# Side-chain swaps in a nanobody against a STAS/SEC14 domain-containing protein

The target is a STAS/SEC14 domain-containing protein: MRFEDSNYYKTLASKKIVLKTGTFYFTKHFCISEINEGVHLGFKEAQNIIMALFEHYGEELKIGFISNRINSYSLDIREWMKFNETYNFLIATAIVTYNDLNFNIAIIEKYLSNMSIKKCNTLNEAISWIVNLKEFNIVNT

The starting nanobody, numbered sequentially rather than by an antibody scheme: QLQLVESGGGLVQAGGSMRLSCAASRNIFLMRIGWHRQAPGKQRELVAKIALRKTDYADSVKGRFTISRDNTKNTVYLQMNSLKVEDTAVYYCAARALNRREIYWGQGTQVTVSS

Predicted starting complex, target first:
Amino acid sequence: MRFEDSNYYKTLASKKIVLKTGTFYFTKHFCISEINEGVHLGFKEAQNIIMALFEHYGEELKIGFISNRINSYSLDIREWMKFNETYNFLIATAIVTYNDLNFNIAIIEKYLSNMSIKKCNTLNEAISWIVNLKEFNIVNT
Amino acid sequence: QLQLVESGGGLVQAGGSMRLSCAASRNIFLMRIGWHRQAPGKQRELVAKIALRKTDYADSVKGRFTISRDNTKNTVYLQMNSLKVEDTAVYYCAARALNRREIYWGQGTQVTVSS
């Protein structure tokens, strides 16, 4: 399901950013990405996404990331991991898949990653997991 | 580790121009990078900084100096125009990754402005 077609789109405040690579929704504590069909996310593409995150959230960036994989695309996982190791901006990543190919790709990414990654079957599962993380549950403290 | 190497310094007459370069040993795309200078007997002062698409300048150099970067060459530049004798100093490149506090310094390059 596209994020714009979900009930969350109507109830969560978000800023929609359209890049050459896909559509992104910046909420208060997490970003949702929907990459376009057939895109390769290499070094330059990852840089542009991460620059948009820093421009929106500021230089003290700490967010959750939801990869809503409604399309097939490829990712240079080692470059993405290097960016997070260098800048330490991701608390956790949820990956939402809708077919076996994207599921298998997500398993490989999780296996290779040194960060918290959860494979999800729905947007609801991903959002529920992200918003309930310890790092986001500082309520009236 | 990040290594920074400044170049382009030297002697120039007042009113002249000079461009300094700061070559980084790794990608600088998501870094705050600045030029500082230290004249003899004075404290090191910030001259210019660039992060993302934002630049900022010390009042003493506004309109005369321009900071820019080339991410494909991992290099930051300081274009210095209308140079004054007061601009004579060792110029240092400094960098910090966004979301981090550690600052890396170059060894500096001498700029001497003669009257």

All structures and binding changes here are computed predictions, and none has been checked by measurement.

1. What does R to K at position 96 do? In the starting design, our first template, this CDR3 arginine forms a salt bridge with the target's E59. The swap is predicted to be beneficial, and the variant becomes the template. K96 makes no lasting contact with the target, so the contacts do not explain the gain, though they suggest that this bridge is dispensable.

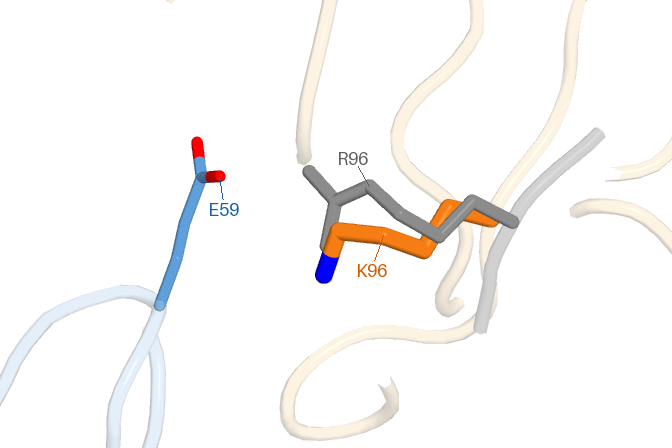
R to K at position 96 beside the target's E59, with the old side chain in gray, the new one in orange and target residues in blue. The close-ups each come from a single predicted structure, whose polar contacts are dashed; the text goes by what most predictions agree on, which may be fewer bonds.

2. What happens with F to H at position 29 and A to L at position 97? F29 in CDR1 rests on the target's Q47 and M51, and A97 in CDR3 on its Y87. The result is a large predicted gain, and both swaps carry forward. The new residues keep the same partners, while the binder's N27 adds a hydrogen bond to Q47. Leucine may cover the tyrosine ring more fully, and histidine may suit the polar glutamine, but neither can be credited alone.

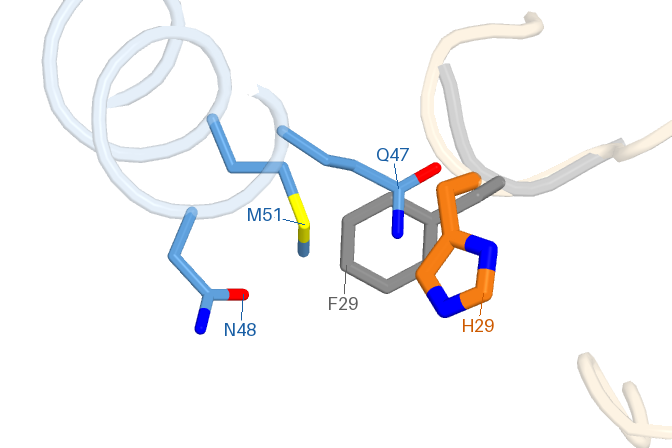
F to H at position 29, with the target's Q47, N48 and M51.

3. How does R to W at position 53 fare alongside L to R at position 97? R53 in CDR2 makes a salt bridge with the target's E55, and L97 lies against its Y87. Predicted binding is far weaker, so the template stays. The variant has no reliable bound arrangement to inspect. Losing a charge pair and putting a charge into a hydrophobic contact are both plausible costs.

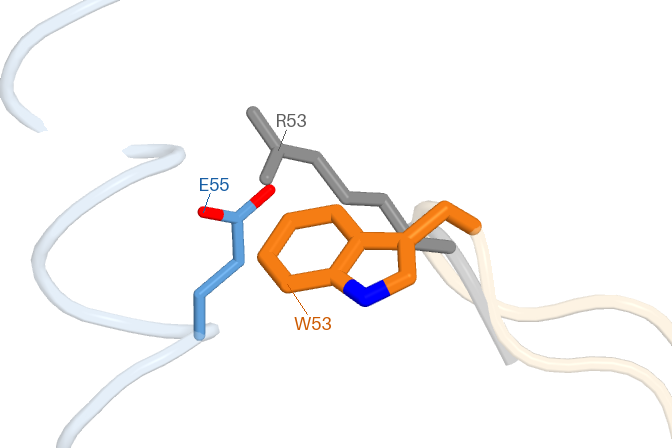
R to W at position 53, overlaid on the template's pose near the target's E55.

4. Does going back, K to R at position 96, matter now? The template's K96 has no stable partner on the target. The swap is predicted to be neutral, and lysine stays. Arginine restores the salt bridge to the target's E59 without a clear benefit. Lysine's earlier advantage seems to depend on the surrounding sequence, but in neither setting does the bridge appear necessary.

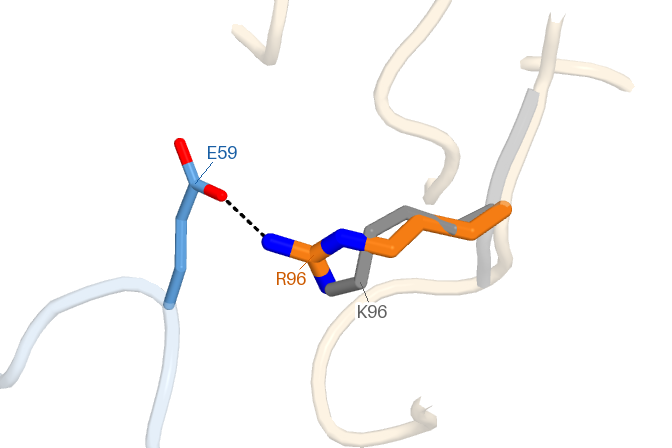
K to R at position 96, next to the target's E59.

5. What about N to G at position 99 with R to K at position 100? N99 in CDR3 nestles against the target's F54, E60 and L61 and hydrogen-bonds to the backbone of E59, L61, Y87 and N88. The binder's R100 leans on Y87. The modelled interface deteriorates, and neither swap is kept. G99 retains only a backbone hydrogen bond to E59, while K100 still meets Y87. Losing the asparagine side chain is the likelier cause, and new contacts from the binder's L52 and K96, to the target's M51 and E59 respectively, do not compensate.

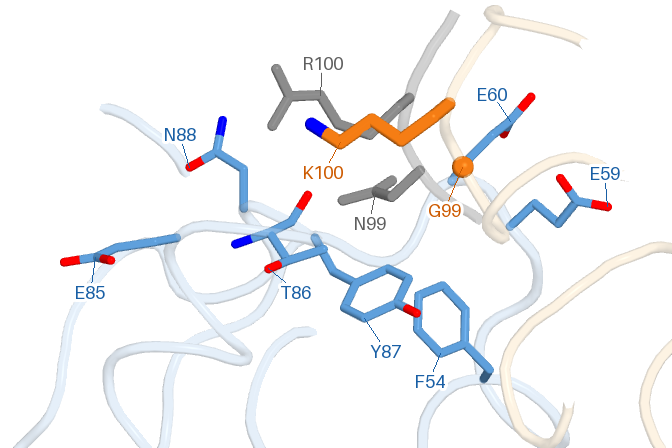
N to G at position 99 and R to K at position 100, among the target's F54, E59, E60, Y87 and N88.

6. What follows from H to Q at position 29 and L to S at position 98? H29 touches the target's Q47 and M51, while L98 in CDR3 sits against its F54 and E59. The pair is predicted to be strongly deleterious and is dropped. No dependable model of the complex emerges. Small, polar serine would probably cover F54 poorly, although the glutamine may contribute too.

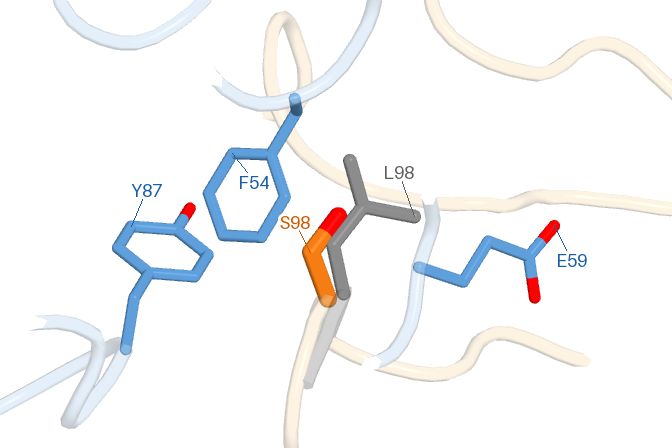
L to S at position 98, with the target's F54, E59 and Y87.

7. How do L to Y at position 30 and R to Q at position 100 play out? L30 in CDR1 contacts a hydrophobic patch on the target's helices, made of I50, M51, F54, F83 and Y87. The binder's R100 also touches Y87. A large predicted loss leaves the template unchanged. The variant's placement is uncertain, but tyrosine may be too bulky for the space leucine fills. The effect of removing arginine cannot be separated out.

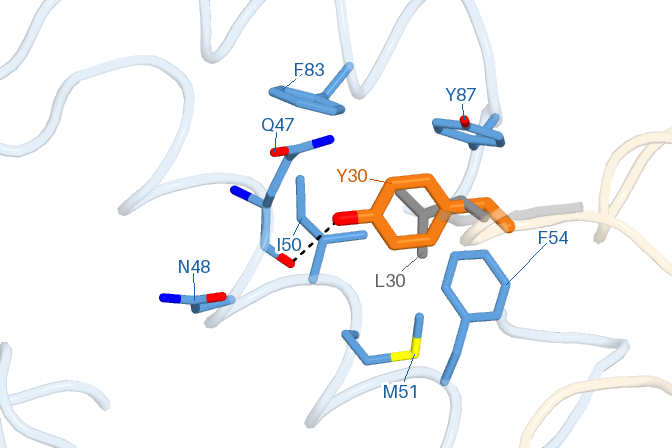
L to Y at position 30, amid the target's I50, M51, F54, F83 and Y87.

8. What is the effect of R to Y at both positions 26 and 53? R26 in CDR1 only grazes the target's T86, whereas R53 pairs with its E55. Predicted binding is weaker, and both arginines stay. Y26 now rests on T86 and Y53 on E55, but the salt bridge is gone. A neutral ring is probably a poorer partner for glutamate than a positive charge, though either swap could be responsible.

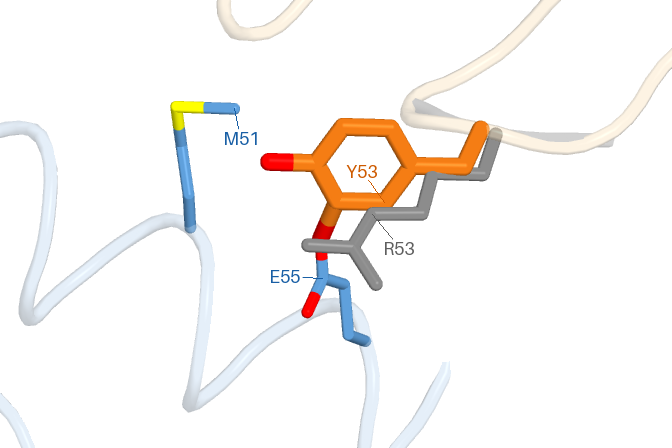
R to Y at position 53, beside the target's M51 and E55.

9. Where do N to R at position 27 and N to V at position 99 lead? N27 in CDR1 hydrogen-bonds to the target's Q47, and N99 to its backbone around L61 and N88. They lead to a large predicted loss and are set aside. The nanobody cannot be placed with confidence. Valine has no side-chain amide to make the bonds of N99, and arginine may also disturb the link to Q47.

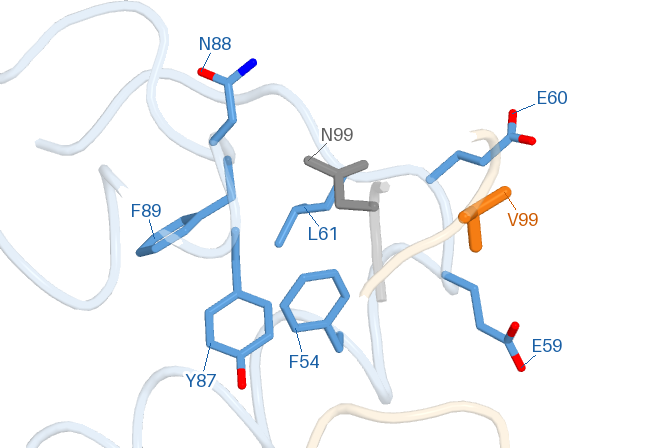
N to V at position 99, overlaid on the template's pose among the target's F54, E59, L61, Y87 and N88.

10. What comes of R to L at position 26 with N to T at position 99? R26 brushes the target's T86, while N99 links the target's backbone near L61 and N88. Predicted binding is much weaker, so the template holds. With no trustworthy bound structure, the reason is tentative: threonine is polar, but its short, branched side chain probably cannot reproduce the bonding geometry of an amide.

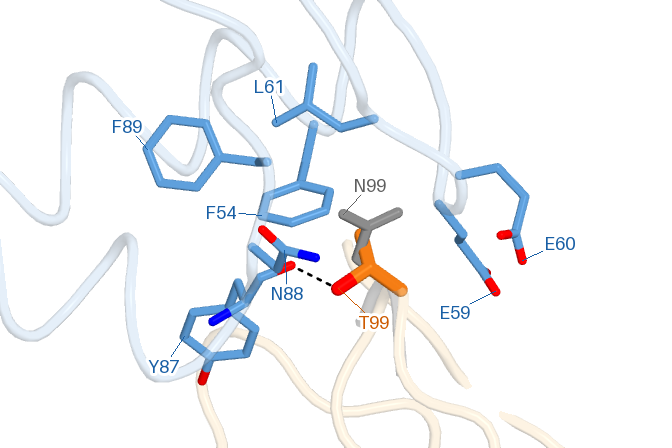
N to T at position 99, with the target's F54, E59, L61, Y87 and N88.

11. How does the interface respond to H to V at position 29 and A to V at position 51? H29 lies on the target's Q47 and M51, and A51 in CDR2 hardly reaches its E59. The modelled interface improves, and both valines enter the template. V29 touches only Q47, while V51 now presses against E59. Elsewhere, the binder's R100 gains a hydrogen bond to the backbone of the target's E85, and L30 loses touch with the target's F54. The valines may let the loops settle more snugly, but their separate shares are unknown.

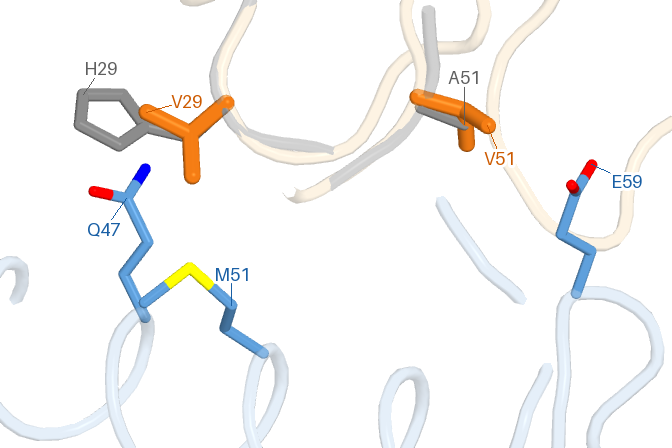
H to V at position 29 and A to V at position 51, with the target's Q47, M51 and E59.

12. What do R to E at position 32 and N to M at position 99 bring? R32 in CDR1 forms a salt bridge with the target's E59, and N99 bonds to the target's backbone. The combination is predicted to be highly deleterious and is not kept. E32 puts a negative charge close to E59. M99 contacts the target's F54, L61, K62 and F89 but makes none of the former hydrogen bonds. Repulsion and lost bonds probably both count.

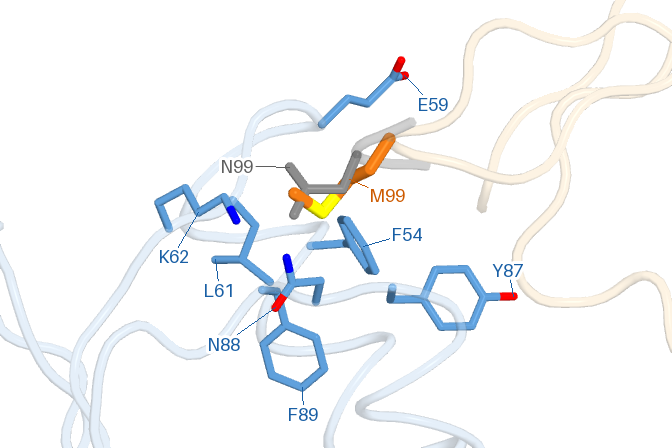
N to M at position 99, near the target's F54, L61, K62 and F89.

13. What does V to L at position 29 do by itself? V29 rests against the target's Q47. This single swap gives a predicted loss, so valine remains. L29 reaches the target's M51 as well as Q47, and the binder's R53 also picks up M51. Those added contacts do not explain the result. Compact valine may simply fit this helix surface better.

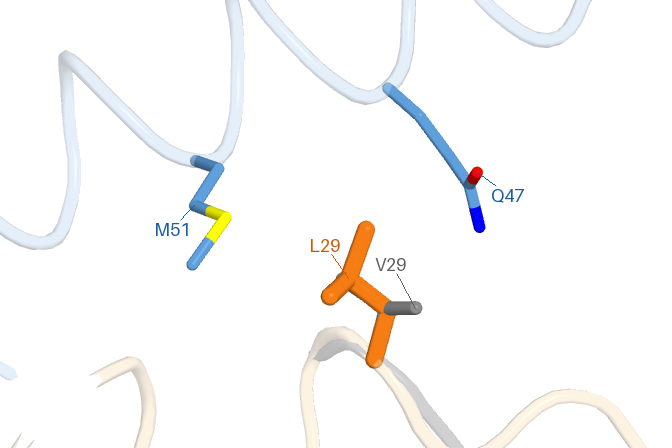
V to L at position 29, beside the target's Q47 and M51.

14. How about L to T at position 30 together with L to W at position 98? L30 sits among the target's I50, M51, F83 and Y87, and L98 against its F54 and E59. Predicted binding is far weaker, and both leucines are retained. The model offers no convincing placement. Threonine may underfill the hydrophobic patch, tryptophan may crowd its neighbours, or both.

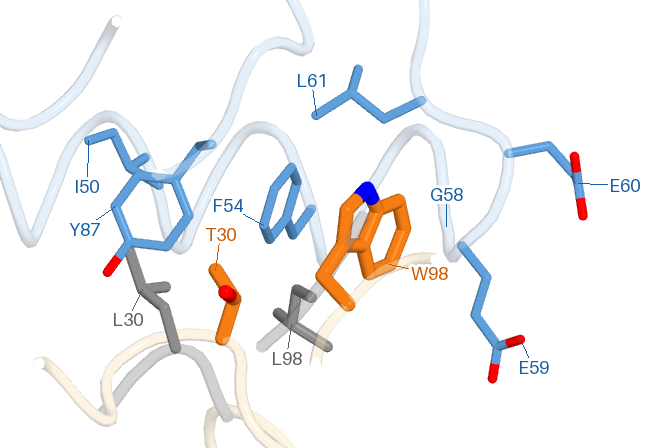
L to W at position 98 and L to T at position 30, with the target's I50, F54, E59 and Y87.

15. What results from V to Y at position 29 and V to K at position 51? The valines touch the target's Q47 and E59, respectively. The modelled interface deteriorates sharply, and the template stands. Y29 contacts the target's Q47 and M51 and hydrogen-bonds to N48, while K51 forms a salt bridge with E59. The binder's K96 also bridges to E59, and its L30 gains a backbone hydrogen bond to the target's Y87. These contacts leave the loss unexplained, though bulk at 29 or crowded positive charges around E59 might play a part.

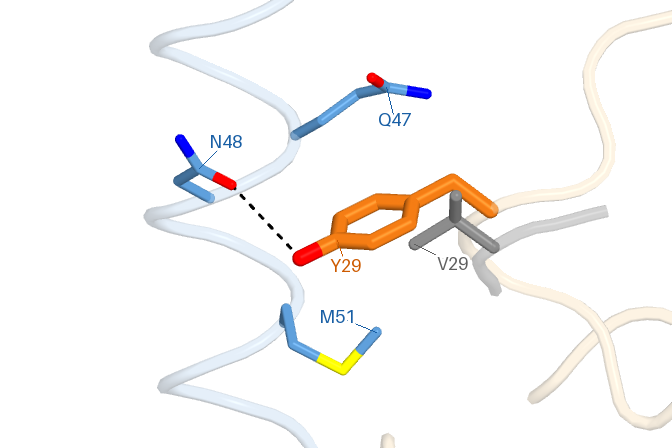
V to Y at position 29, with the target's Q47, N48 and M51.

16. What if V to K at position 51 comes with L to W at position 98? Both old residues contact the target's E59, and L98 also meets its F54. There is a large predicted loss, and neither swap carries forward. How this variant would sit is unresolved. Both positions may prefer modest aliphatic side chains, but neither swap is tested alone.

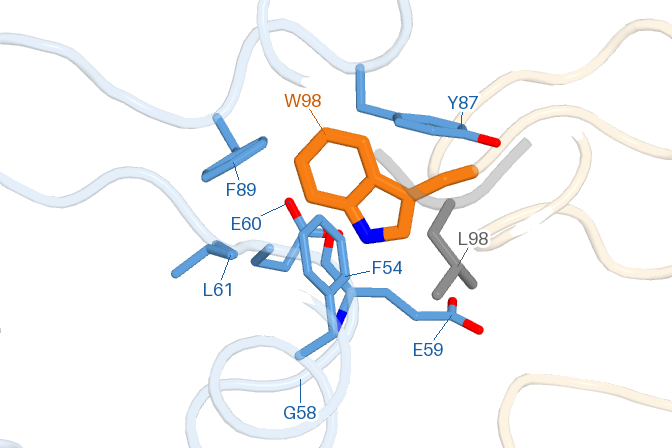
L to W at position 98, near the target's F54, E59, L61 and Y87.

17. How do V to I at position 29 and N to R at position 99 compare with the template? V29 touches the target's Q47, and N99 bonds to the target's backbone beside F54. The variant is predicted to be strongly deleterious and is set aside. I29 adds contact with the target's M51. R99 still hydrogen-bonds to the backbone but brings its positive charge near the target's K62. The binder's L30, V51 and R100 lose their respective contacts with M51, E59 and E85, suggesting that bulk or repulsion shifts the wider fit.

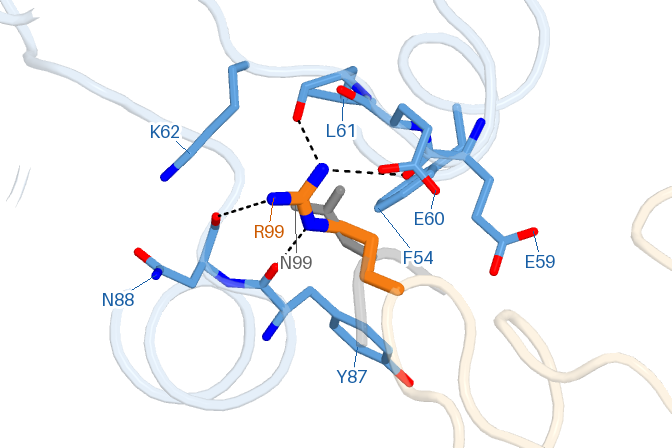
N to R at position 99, among the target's F54, E59, L61, K62 and Y87.

The best design overall is variant 11, with predicted binding far stronger than the starting nanobody's. It carries V29, V51, K96 and L97: QLQLVESGGGLVQAGGSMRLSCAASRNIVLMRIGWHRQAPGKQRELVAKIVLRKTDYADSVKGRFTISRDNTKNTVYLQMNSLKVEDTAVYYCAAKLLNRREIYWGQGTQVTVSS

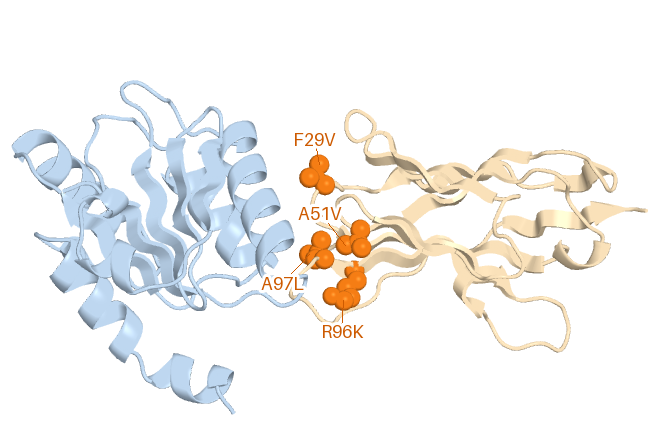
The whole final complex, with the target in pale blue, the binder in pale orange and side chains that differ from the start as orange spheres.

The predictions favor a binder that covers the target's hydrophobic helix surface with medium-sized aliphatic side chains. In the best design, L30 meets the target's I50, M51, F83 and Y87, L52 and L98 meet its F54, and L97 meets its Y87. Compact valines suit position 29, facing the target's Q47, and position 51, facing its E59.

For polar contacts, they favor asparagine at 99, whose small, neutral amide bonds to two stretches of the target's backbone. Every variant replacing it fares worse, although each also carries a second swap. The binder's R32 and R53 supply positive partners for the target's E59 and E55, and its N27 and R100 add hydrogen bonds to Q47 and to the backbone of E85 and T86. A further salt bridge from position 96 appears unnecessary.

The predictions, mostly from paired swaps, argue against large aromatics or small polar residues at 30 and 98, a negative charge near the target's E59, and a positive one near its K62. Extra contacts alone are a poor guide: at position 29, leucine touches more of the target than valine and is still predicted to bind more weakly.